# Antibody Fv variants against protein phosphatase 1 regulatory subunit 7

The target is protein phosphatase 1 regulatory subunit 7 from Digenea: MGNLDNLTNLTILSIQGNRLTKIDGLTSLVNLEQLYLSENGITEIEGLETLSKLQILDLAYNFISQIQNMSNLENLEEFWCNDNKISDWEQLEKLSVLKKLRTLYMERNPIYFLSTDRTKHDSNYRRKILLALPNLQQLDANLTGVGI

The starting Fv, with heavy chain (HC) and light chain (LC) each numbered sequentially, is: VH: DVQLQESGPSLVKPSQTLSLTCSVTGDSVSRGVWSWIRKFPGNRLEYMGYVNHIGKVFYNPSLKSRISITRDTSKNQYYLDLNSVTTEDTATYYCANLSYGYWGQGTLVTVSA VL: DIVLTQSPATLSVTPGNSVSLSCRASQSVMSILHWYQQKSHESPRLLIKAASSLMSGIPSRFSGSGSGTDFTLSINSVETEDFGMYFCQQGIITNKTFGGGTKLEIK

The predicted pose of the binder on its target:
Amino acid sequence: MGNLDNLTNLTILSIQGNRLTKIDGLTSLVNLEQLYLSENGITEIEGLETLSKLQILDLAYNFISQIQNMSNLENLEEFWCNDNKISDWEQLEKLSVLKKLRTLYMERNPIYFLSTDRTKHDSNYRRKILLALPNLQQLDANLTGVGI
Amino acid sequence: DVQLQESGPSLVKPSQTLSLTCSVTGDSVSRGVWSWIRKFPGNRLEYMGYVNHIGKVFYNPSLKSRISITRDTSKNQYYLDLNSVTTEDTATYYCANLSYGYWGQGTLVTVSA
Amino acid sequence: DIVLTQSPATLSVTPGNSVSLSCRASQSVMSILHWYQQKSHESPRLLIKAASSLMSGIPSRFSGSGSGTDFTLSINSVETEDFGMYFCQQGIITNKTFGGGTKLEIK
Repeated sequence: MGNLDNLTNLTILSIQGNRLTKIDGLTSLVNLEQLYLSENGITEIEGLETLSKLQILDLAYNFISQIQNMSNLENLEEFWCNDNKISDWEQLEKLSVLKKLRTLYMERNPIYFLSTDRTKHDSNYRRKILLALPNLQQLDANLTGVGI
Repeated sequence: DVQLQESGPSLVKPSQTLSLTCSVTGDSVSRGVWSWIRKFPGNRLEYMGYVNHIGKVFYNPSLKSRISITRDTSKNQYYLDLNSVTTEDTATYYCANLSYGYWGQGTLVTVSA
Repeated sequence: DIVLTQSPATLSVTPGNSVSLSCRASQSVMSILHWYQQKSHESPRLLIKAASSLMSGIPSRFSGSGSGTDFTLSINSVETEDFGMYFCQQGIITNKTFGGGTKLEIK
């Protein structure tokens, strides 16, 4: 029984580049504060419902097209979702339920570009995100000036 | 075809800083997790730390404030600095991307007066 | 830290025979355990990822099994090029750790 207690006490989990296609098996890890899942094959945000202490969620370099199932992440401060498949601006509004969210990485999703060939950035990308999420303090590598 | 190559001095004096460079070809250091690992005499492997795709670092607590890992995405390189070395830091140093099993060939660094 | 204990420390085998190498974790690592081979004067070579996933270019005589705390690397019909060191590595937490290794040597 000590092994289960040690696993439930984890605060940081890092499973990067492991060809995971599904987020599961995390239900008992209720003390997680940081979760790093970049460079997998994840298509859906799921399996995070018990992780209310999570402060950092890294889902960069996956195949996620919908922002969903994140409303229980009440303490989330940083969400890294760059290099995914987010093509609808409506998805960004779903993040507004996250009252502590201050840092977002969303660059190099389809919404970042004007066209599917990815040759030109949408010059309104930053403005549109900051309108949807006015309390962000950082978008990608750039500070917003909020909370200074 | 991804290749990693360590470079730097093979001999460092106690109390100095050990500085190594990892040069990467065939992939970009702006993507992925780029690590330093060392192998002591006697075949003990120690994970030293990483720099990730947004420039955040992790350092093995056993190295405390002695270690710094940085990167230069324009040169496609990342670096190890280990301060205040002693003879106990004598090891073969590897750069690696563990997600894909990419390892450099390793460089032996001897710490000796 | 998660301690990985490999056994035996040395395993002597005649080519053509099969062997199993053990790795035990001090706490559950789920299936996030990797196996490496390292021959003299070479860098580590990833054989098995996530307990059982054989890497491209690795001979099918290698296989891995286990989950939680107990893991096994199996080599069916050992060949002369298989002699060397074998390490396990947990990847479940940021502070990665390696086992102490098993030396596979000719009997």

All structures and effects are computed, and none is measured experimentally.

## 1. HC 100 and LC 91

The first variant changes Y to R at HC position 100 and G to D at LC position 91. HC Y100 hydrogen-bonds to target E39, while LC G91 only grazes target S14.

The double mutant is predicted to bind more tightly than the starting design and becomes the incumbent. LC D91 gains a hydrogen bond to target N18, whereas HC R100 makes only marginal contact with target E39. The new bond is a plausible cause, although a positive charge near the glutamate may also help.

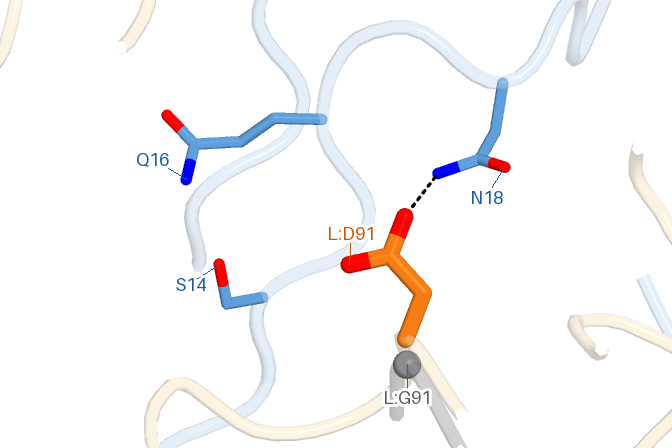
G to D at LC position 91, with the old side chain in gray, the new one in orange and target S14, Q16 and N18 in blue. Here and below, any dashes link polar atoms that lie close in one sampled model; the text counts only contacts that most of the models share.

## 2. HC 31, HC 56 and LC 91

This variant combines R to N at HC position 31, K to M at HC position 56 and D to N at LC position 91. HC R31 forms a salt bridge with target E39 and lies against target Y61. HC K56 rests on target W80, and LC D91 bonds to target N18.

In the prediction, this binder falls far short of the incumbent and cannot be placed reliably on the target. Three interface charges disappear together, so no single loss can be blamed.

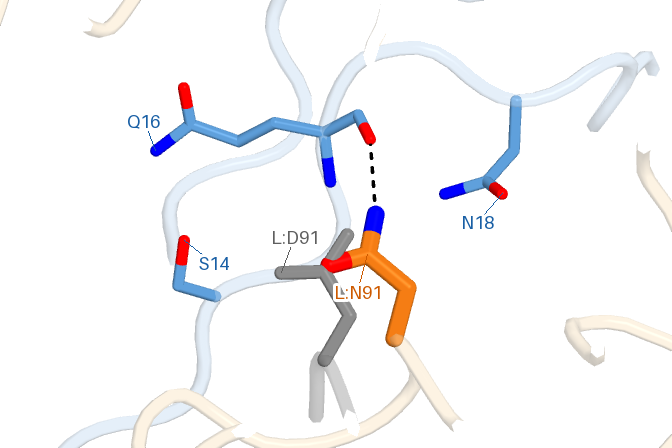
D to N at LC position 91, with target S14, Q16 and N18.

## 3. HC 100, LC 91 and LC 93

The substitutions are R to N at HC position 100, D to S at LC position 91 and I to Q at LC position 93. The old residues respectively graze target E39, bond to target N18 and contact target L10.

The variant's computed binding underperforms the incumbent's. HC N100 has no stable contact, and LC S91 only brushes target S14. LC Q93 still meets target L10, and LC I92 gains contact with target L13. Losing the bond to target N18 probably contributes to the decline.

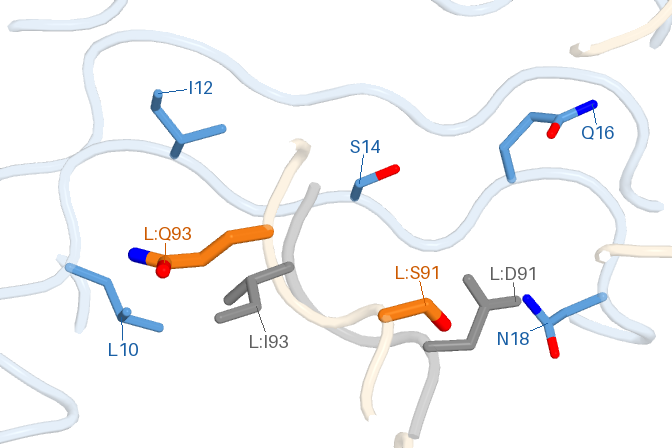
I to Q at LC position 93 and D to S at LC position 91, with target L10, I12, S14, Q16 and N18.

## 4. HC 31

The only substitution is R to M at HC position 31, in the first heavy-chain binding loop (CDR-H1). The arginine pairs with target E39 and leans on target Y61.

The mutant is expected to bind less tightly than the incumbent. Methionine keeps the tyrosine contact but cannot form a salt bridge. HC S99 picks up a hydrogen bond to target E39, apparently an inadequate replacement for the charge pair.

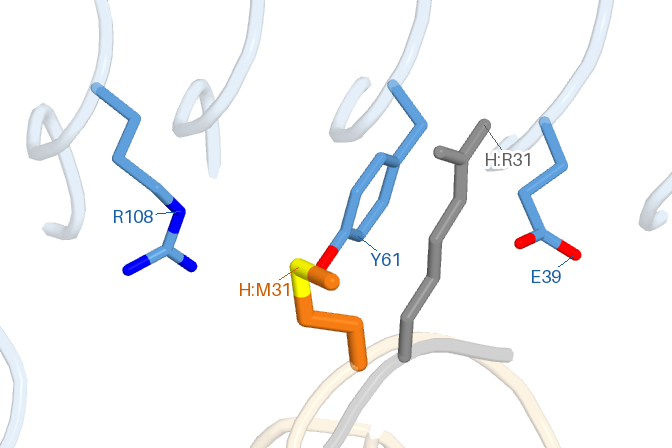
R to M at HC position 31, with target E39, Y61 and R108.

## 5. HC 50, HC 52 and LC 91

This variant carries Y to R at HC position 50, N to Y at HC position 52 and D to S at LC position 91. HC Y50 and N52 lightly contact target Q16 and W80, respectively, and LC D91 bonds to target N18.

The resulting binder is predicted to perform far worse than the incumbent, and its position on the target is uncertain. Crowding in CDR-H2 and loss of the aspartate are both possible causes.

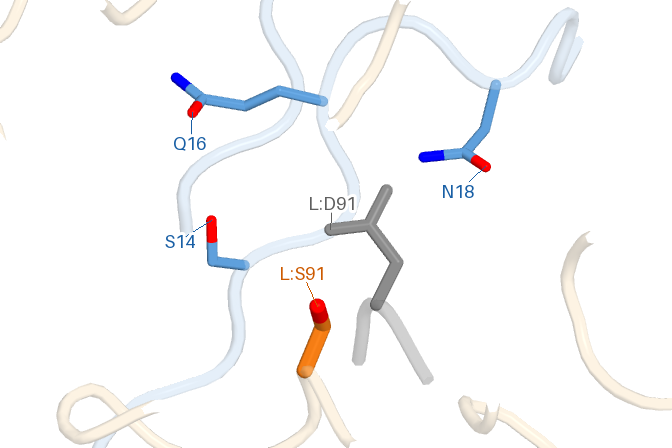
D to S at LC position 91, with target S14, Q16 and N18.

## 6. HC 54 and LC 32

Two isoleucines change: I to V at HC position 54 and I to D at LC position 32. The first sits against target W80 and Y105, the second against target I15.

The variant's predicted binding is far below the incumbent's, with no dependable binding geometry. Valine offers the aromatic rings less surface, and aspartate puts a charge at a hydrophobic contact. Either could be responsible.

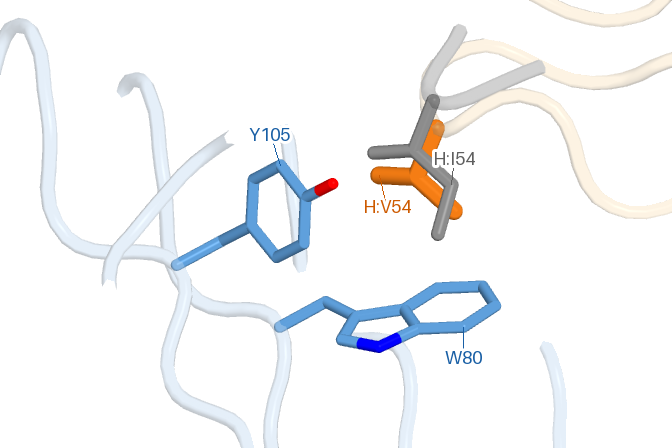
I to V at HC position 54, with target W80 and Y105.

## 7. HC 32, HC 54 and LC 93

The substitutions are G to K at HC position 32, I to L at HC position 54 and I to V at LC position 93. HC G32 skims target E39, HC I54 contacts target W80 and Y105, and LC I93 contacts target L10.

The triple mutant is expected to bind more weakly than the incumbent. HC K32 forms a salt bridge with target E39, but HC R31 loses its own. HC L54 retains both aromatic contacts, while LC V93 only brushes target L10, I12 and S14. One salt bridge merely replaces another, so looser light-chain packing may tip the balance.

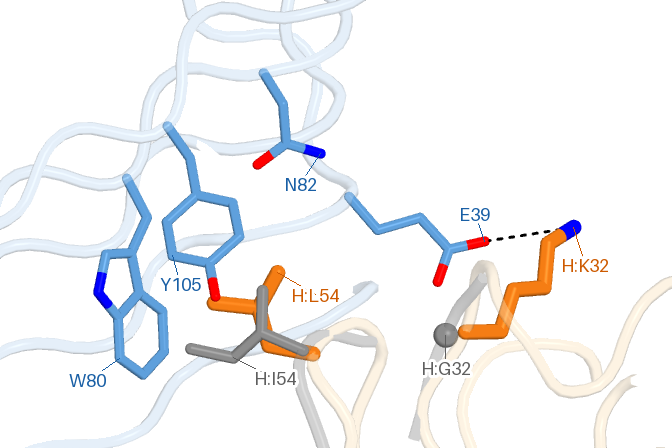
I to L at HC position 54 and G to K at HC position 32, with target E39, W80, N82 and Y105.

## 8. HC 32

Here G to R at HC position 32 is made alone. The glycine has only slight contact with target E39.

This binder roughly matches the incumbent in the prediction and is not retained. HC R32 lies along target E39 and forms a salt bridge with it, while HC R31 again loses that pairing. The neighboring arginines appear to compete for one carboxylate.

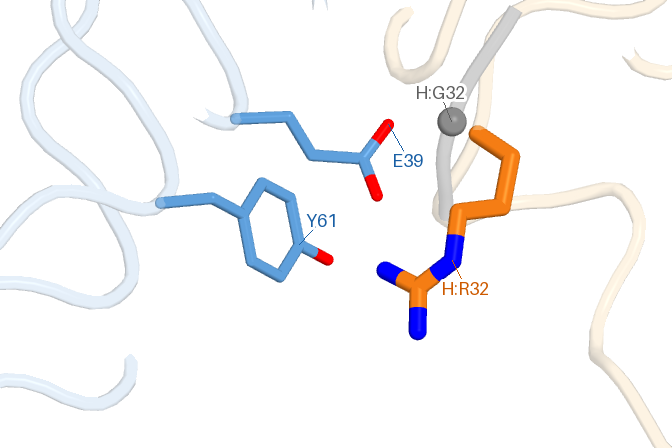
G to R at HC position 32, with target E39 and Y61.

## 9. LC 53

This variant changes S to D at LC position 53 in CDR-L2, where the serine grazes target R19.

Its computed binding outperforms the incumbent's, and it is carried forward. LC D53 also only grazes target R19, so direct contacts do not explain the gain. Longer-range attraction between the opposite charges is one possibility.

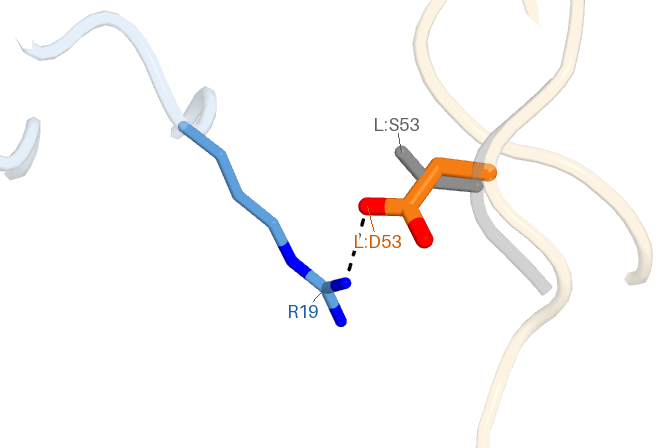
S to D at LC position 53, with target R19.

## 10. HC 32, HC 99 and LC 55

The substitutions are G to R at HC position 32, S to G at HC position 99 and M to E at LC position 55. HC S99 rests against target G17, while HC G32 and LC M55 lightly contact target E39 and R19, respectively.

The mutant is predicted to bind more tightly than the incumbent and replaces it. HC R32 forms a salt bridge with target E39, and LC E55 forms one with target R19. HC G99 makes little contact with target G17, and HC Y50 gains hydrogen bonds to target S14 and Q16. Because HC R32 alone is neutral in variant 8, the gain probably involves the new pairing with target R19, a closer fit allowed by the glycine, or both.

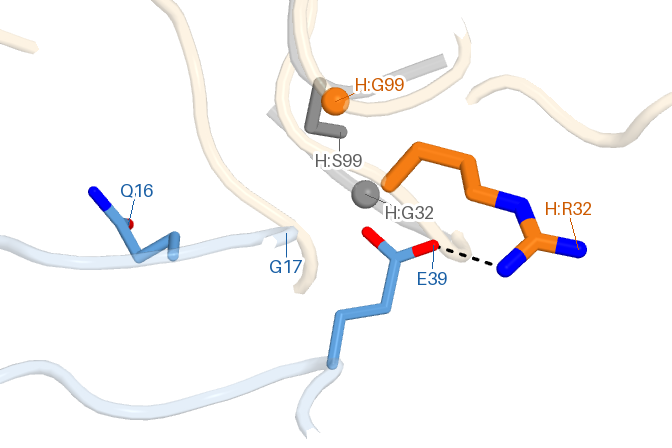
S to G at HC position 99 and G to R at HC position 32, with target Q16, G17 and E39.

## 11. HC 33, HC 56 and LC 32

This variant combines V to Y at HC position 33, K to D at HC position 56 and I to H at LC position 32. HC V33 contacts target Q16, and LC I32 contacts target I15. HC K56 bonds to target Y36 and lies against target W80.

The binder greatly underperforms the incumbent in the prediction, with no reliable docked arrangement. Added bulk, a reversed charge and a more polar partner for target I15 are all candidate causes.

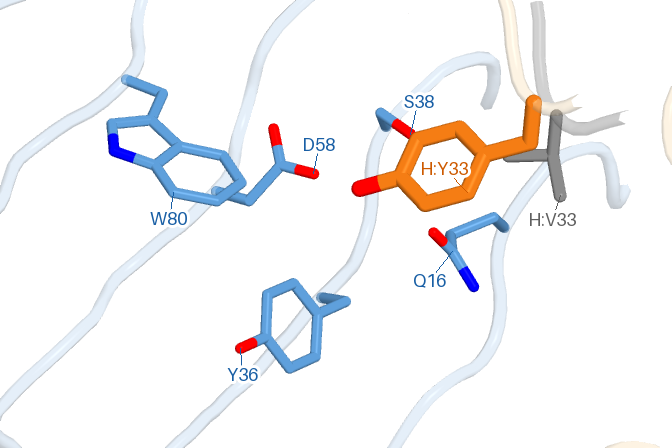
V to Y at HC position 33, with the variant overlaid on the earlier design's pose and target Q16, Y36, S38, D58 and W80 drawn.

## 12. HC 31, LC 91 and LC 92

The substitutions are R to S at HC position 31, D to G at LC position 91 and I to M at LC position 92. HC R31 contacts target Y61, LC D91 bonds to target N18, and LC I92 shares a backbone hydrogen bond with target S14.

The variant's predicted binding is far weaker than the incumbent's, and its placement is unresolved. Methionine could in principle keep a backbone bond, so the two shortened side chains are likelier, though unproven, causes.

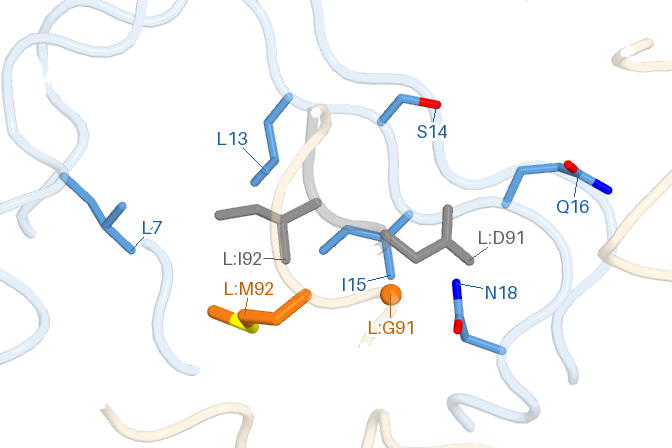
I to M at LC position 92 and D to G at LC position 91, with target L7, L13, S14, I15, Q16 and N18.

## 13. HC 56, LC 55 and LC 94

This variant carries K to R at HC position 56, E to D at LC position 55 and T to L at LC position 94. HC K56 engages target Y36 and W80, LC E55 pairs with target R19, and LC T94 brushes target I12 and S14.

The mutant is expected to bind less tightly than the incumbent. HC R56 stays on target W80 but trades the bond to target Y36 for a salt bridge with target E78. LC D55 still pairs with target R19, and LC L94 presses against target I12, S14 and Y36. LC K49 and T69 gain contacts with target R19 and N3, respectively. However, HC Y50 loses its bonds to target S14 and Q16, which may outweigh these additions.

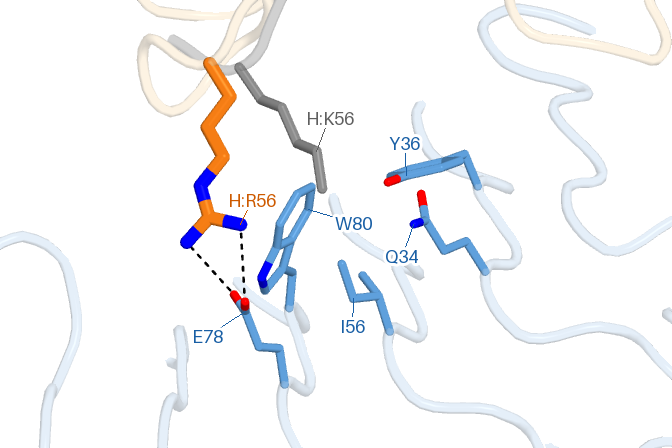
K to R at HC position 56, with target Q34, Y36, I56, E78 and W80.

## 14. HC 31 and HC 53

The substitutions are R to Y at HC position 31 and H to Y at HC position 53. Both old residues contact target Y61, and HC H53 also touches target A60 and bonds to target D58.

This binder is predicted to fall far behind the incumbent. HC Y53 keeps the histidine's contacts and adds target S38 and W80, but HC Y31 only skims target E39, Y61 and R108. HC R32 and V33 lose their packing against target E39 and Q16, respectively, and HC Y50 loses its bond to target S14. The two rings may push neighboring residues out of position.

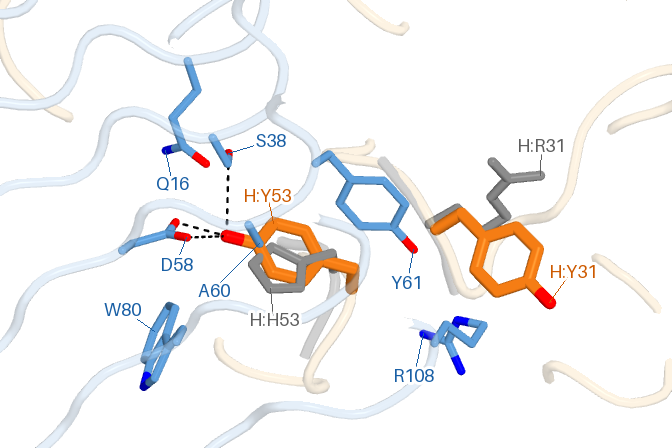
H to Y at HC position 53 and R to Y at HC position 31, with target Q16, S38, D58, A60, Y61, W80 and R108.

## 15. LC 91

Here D to S at LC position 91 is made alone. The aspartate, in CDR-L3, hydrogen-bonds to target N18.

The variant's computed binding is far worse than the incumbent's. LC S91 only grazes target S14 and I15, and HC Y50 loses its bonds to target S14 and Q16. Serine is probably too short to reach target N18, and the aspartate appears to help position both chains. This loss may also contribute to variants 2, 3, 5 and 12.

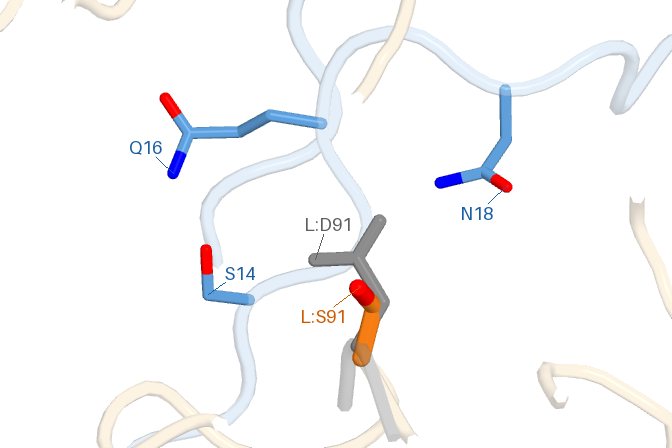
D to S at LC position 91, with target S14, Q16 and N18.

## Final design and target preferences

The best design is variant 10: VH: DVQLQESGPSLVKPSQTLSLTCSVTGDSVSRRVWSWIRKFPGNRLEYMGYVNHIGKVFYNPSLKSRISITRDTSKNQYYLDLNSVTTEDTATYYCANLGRGYWGQGTLVTVSA VL: DIVLTQSPATLSVTPGNSVSLSCRASQSVMSILHWYQQKSHESPRLLIKAASDLESGIPSRFSGSGSGTDFTLSINSVETEDFGMYFCQQDIITNKTFGGGTKLEIK

It carries R32, G99 and R100 in the HC and D53, E55 and D91 in the LC. Its modelled interface is confident, and it is predicted to bind far better than the starting design.

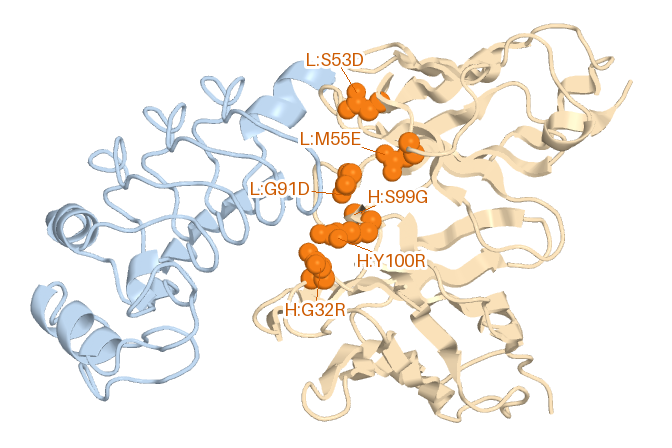
The final complex, with the target in pale blue, the binder in pale orange and side chains that differ from the start as orange spheres.

The predictions favor a polar network around target S14 to N18. Aspartate at LC 91, bonded to target N18, has the clearest support. HC Y50 bonds to target S14 and Q16, while LC I92, K96 and K49 bond to the target backbone.

They also favor complementary charges: HC R32 and R100 pair with target E39 in the final model, and acidic LC 53 and 55 lie near target R19. The best design keeps HC R31 and H53 against target Y61, HC I54 and K56 against target W80, HC V33 against target Q16 and LC I32 against target I15, although most of these are changed only in combination.

The predictions disfavor replacing LC D91, removing the only salt bridge to target E39, and introducing tyrosines at HC 31 and 53 together. New contacts appear to be a poor trade when they displace existing hydrogen bonds.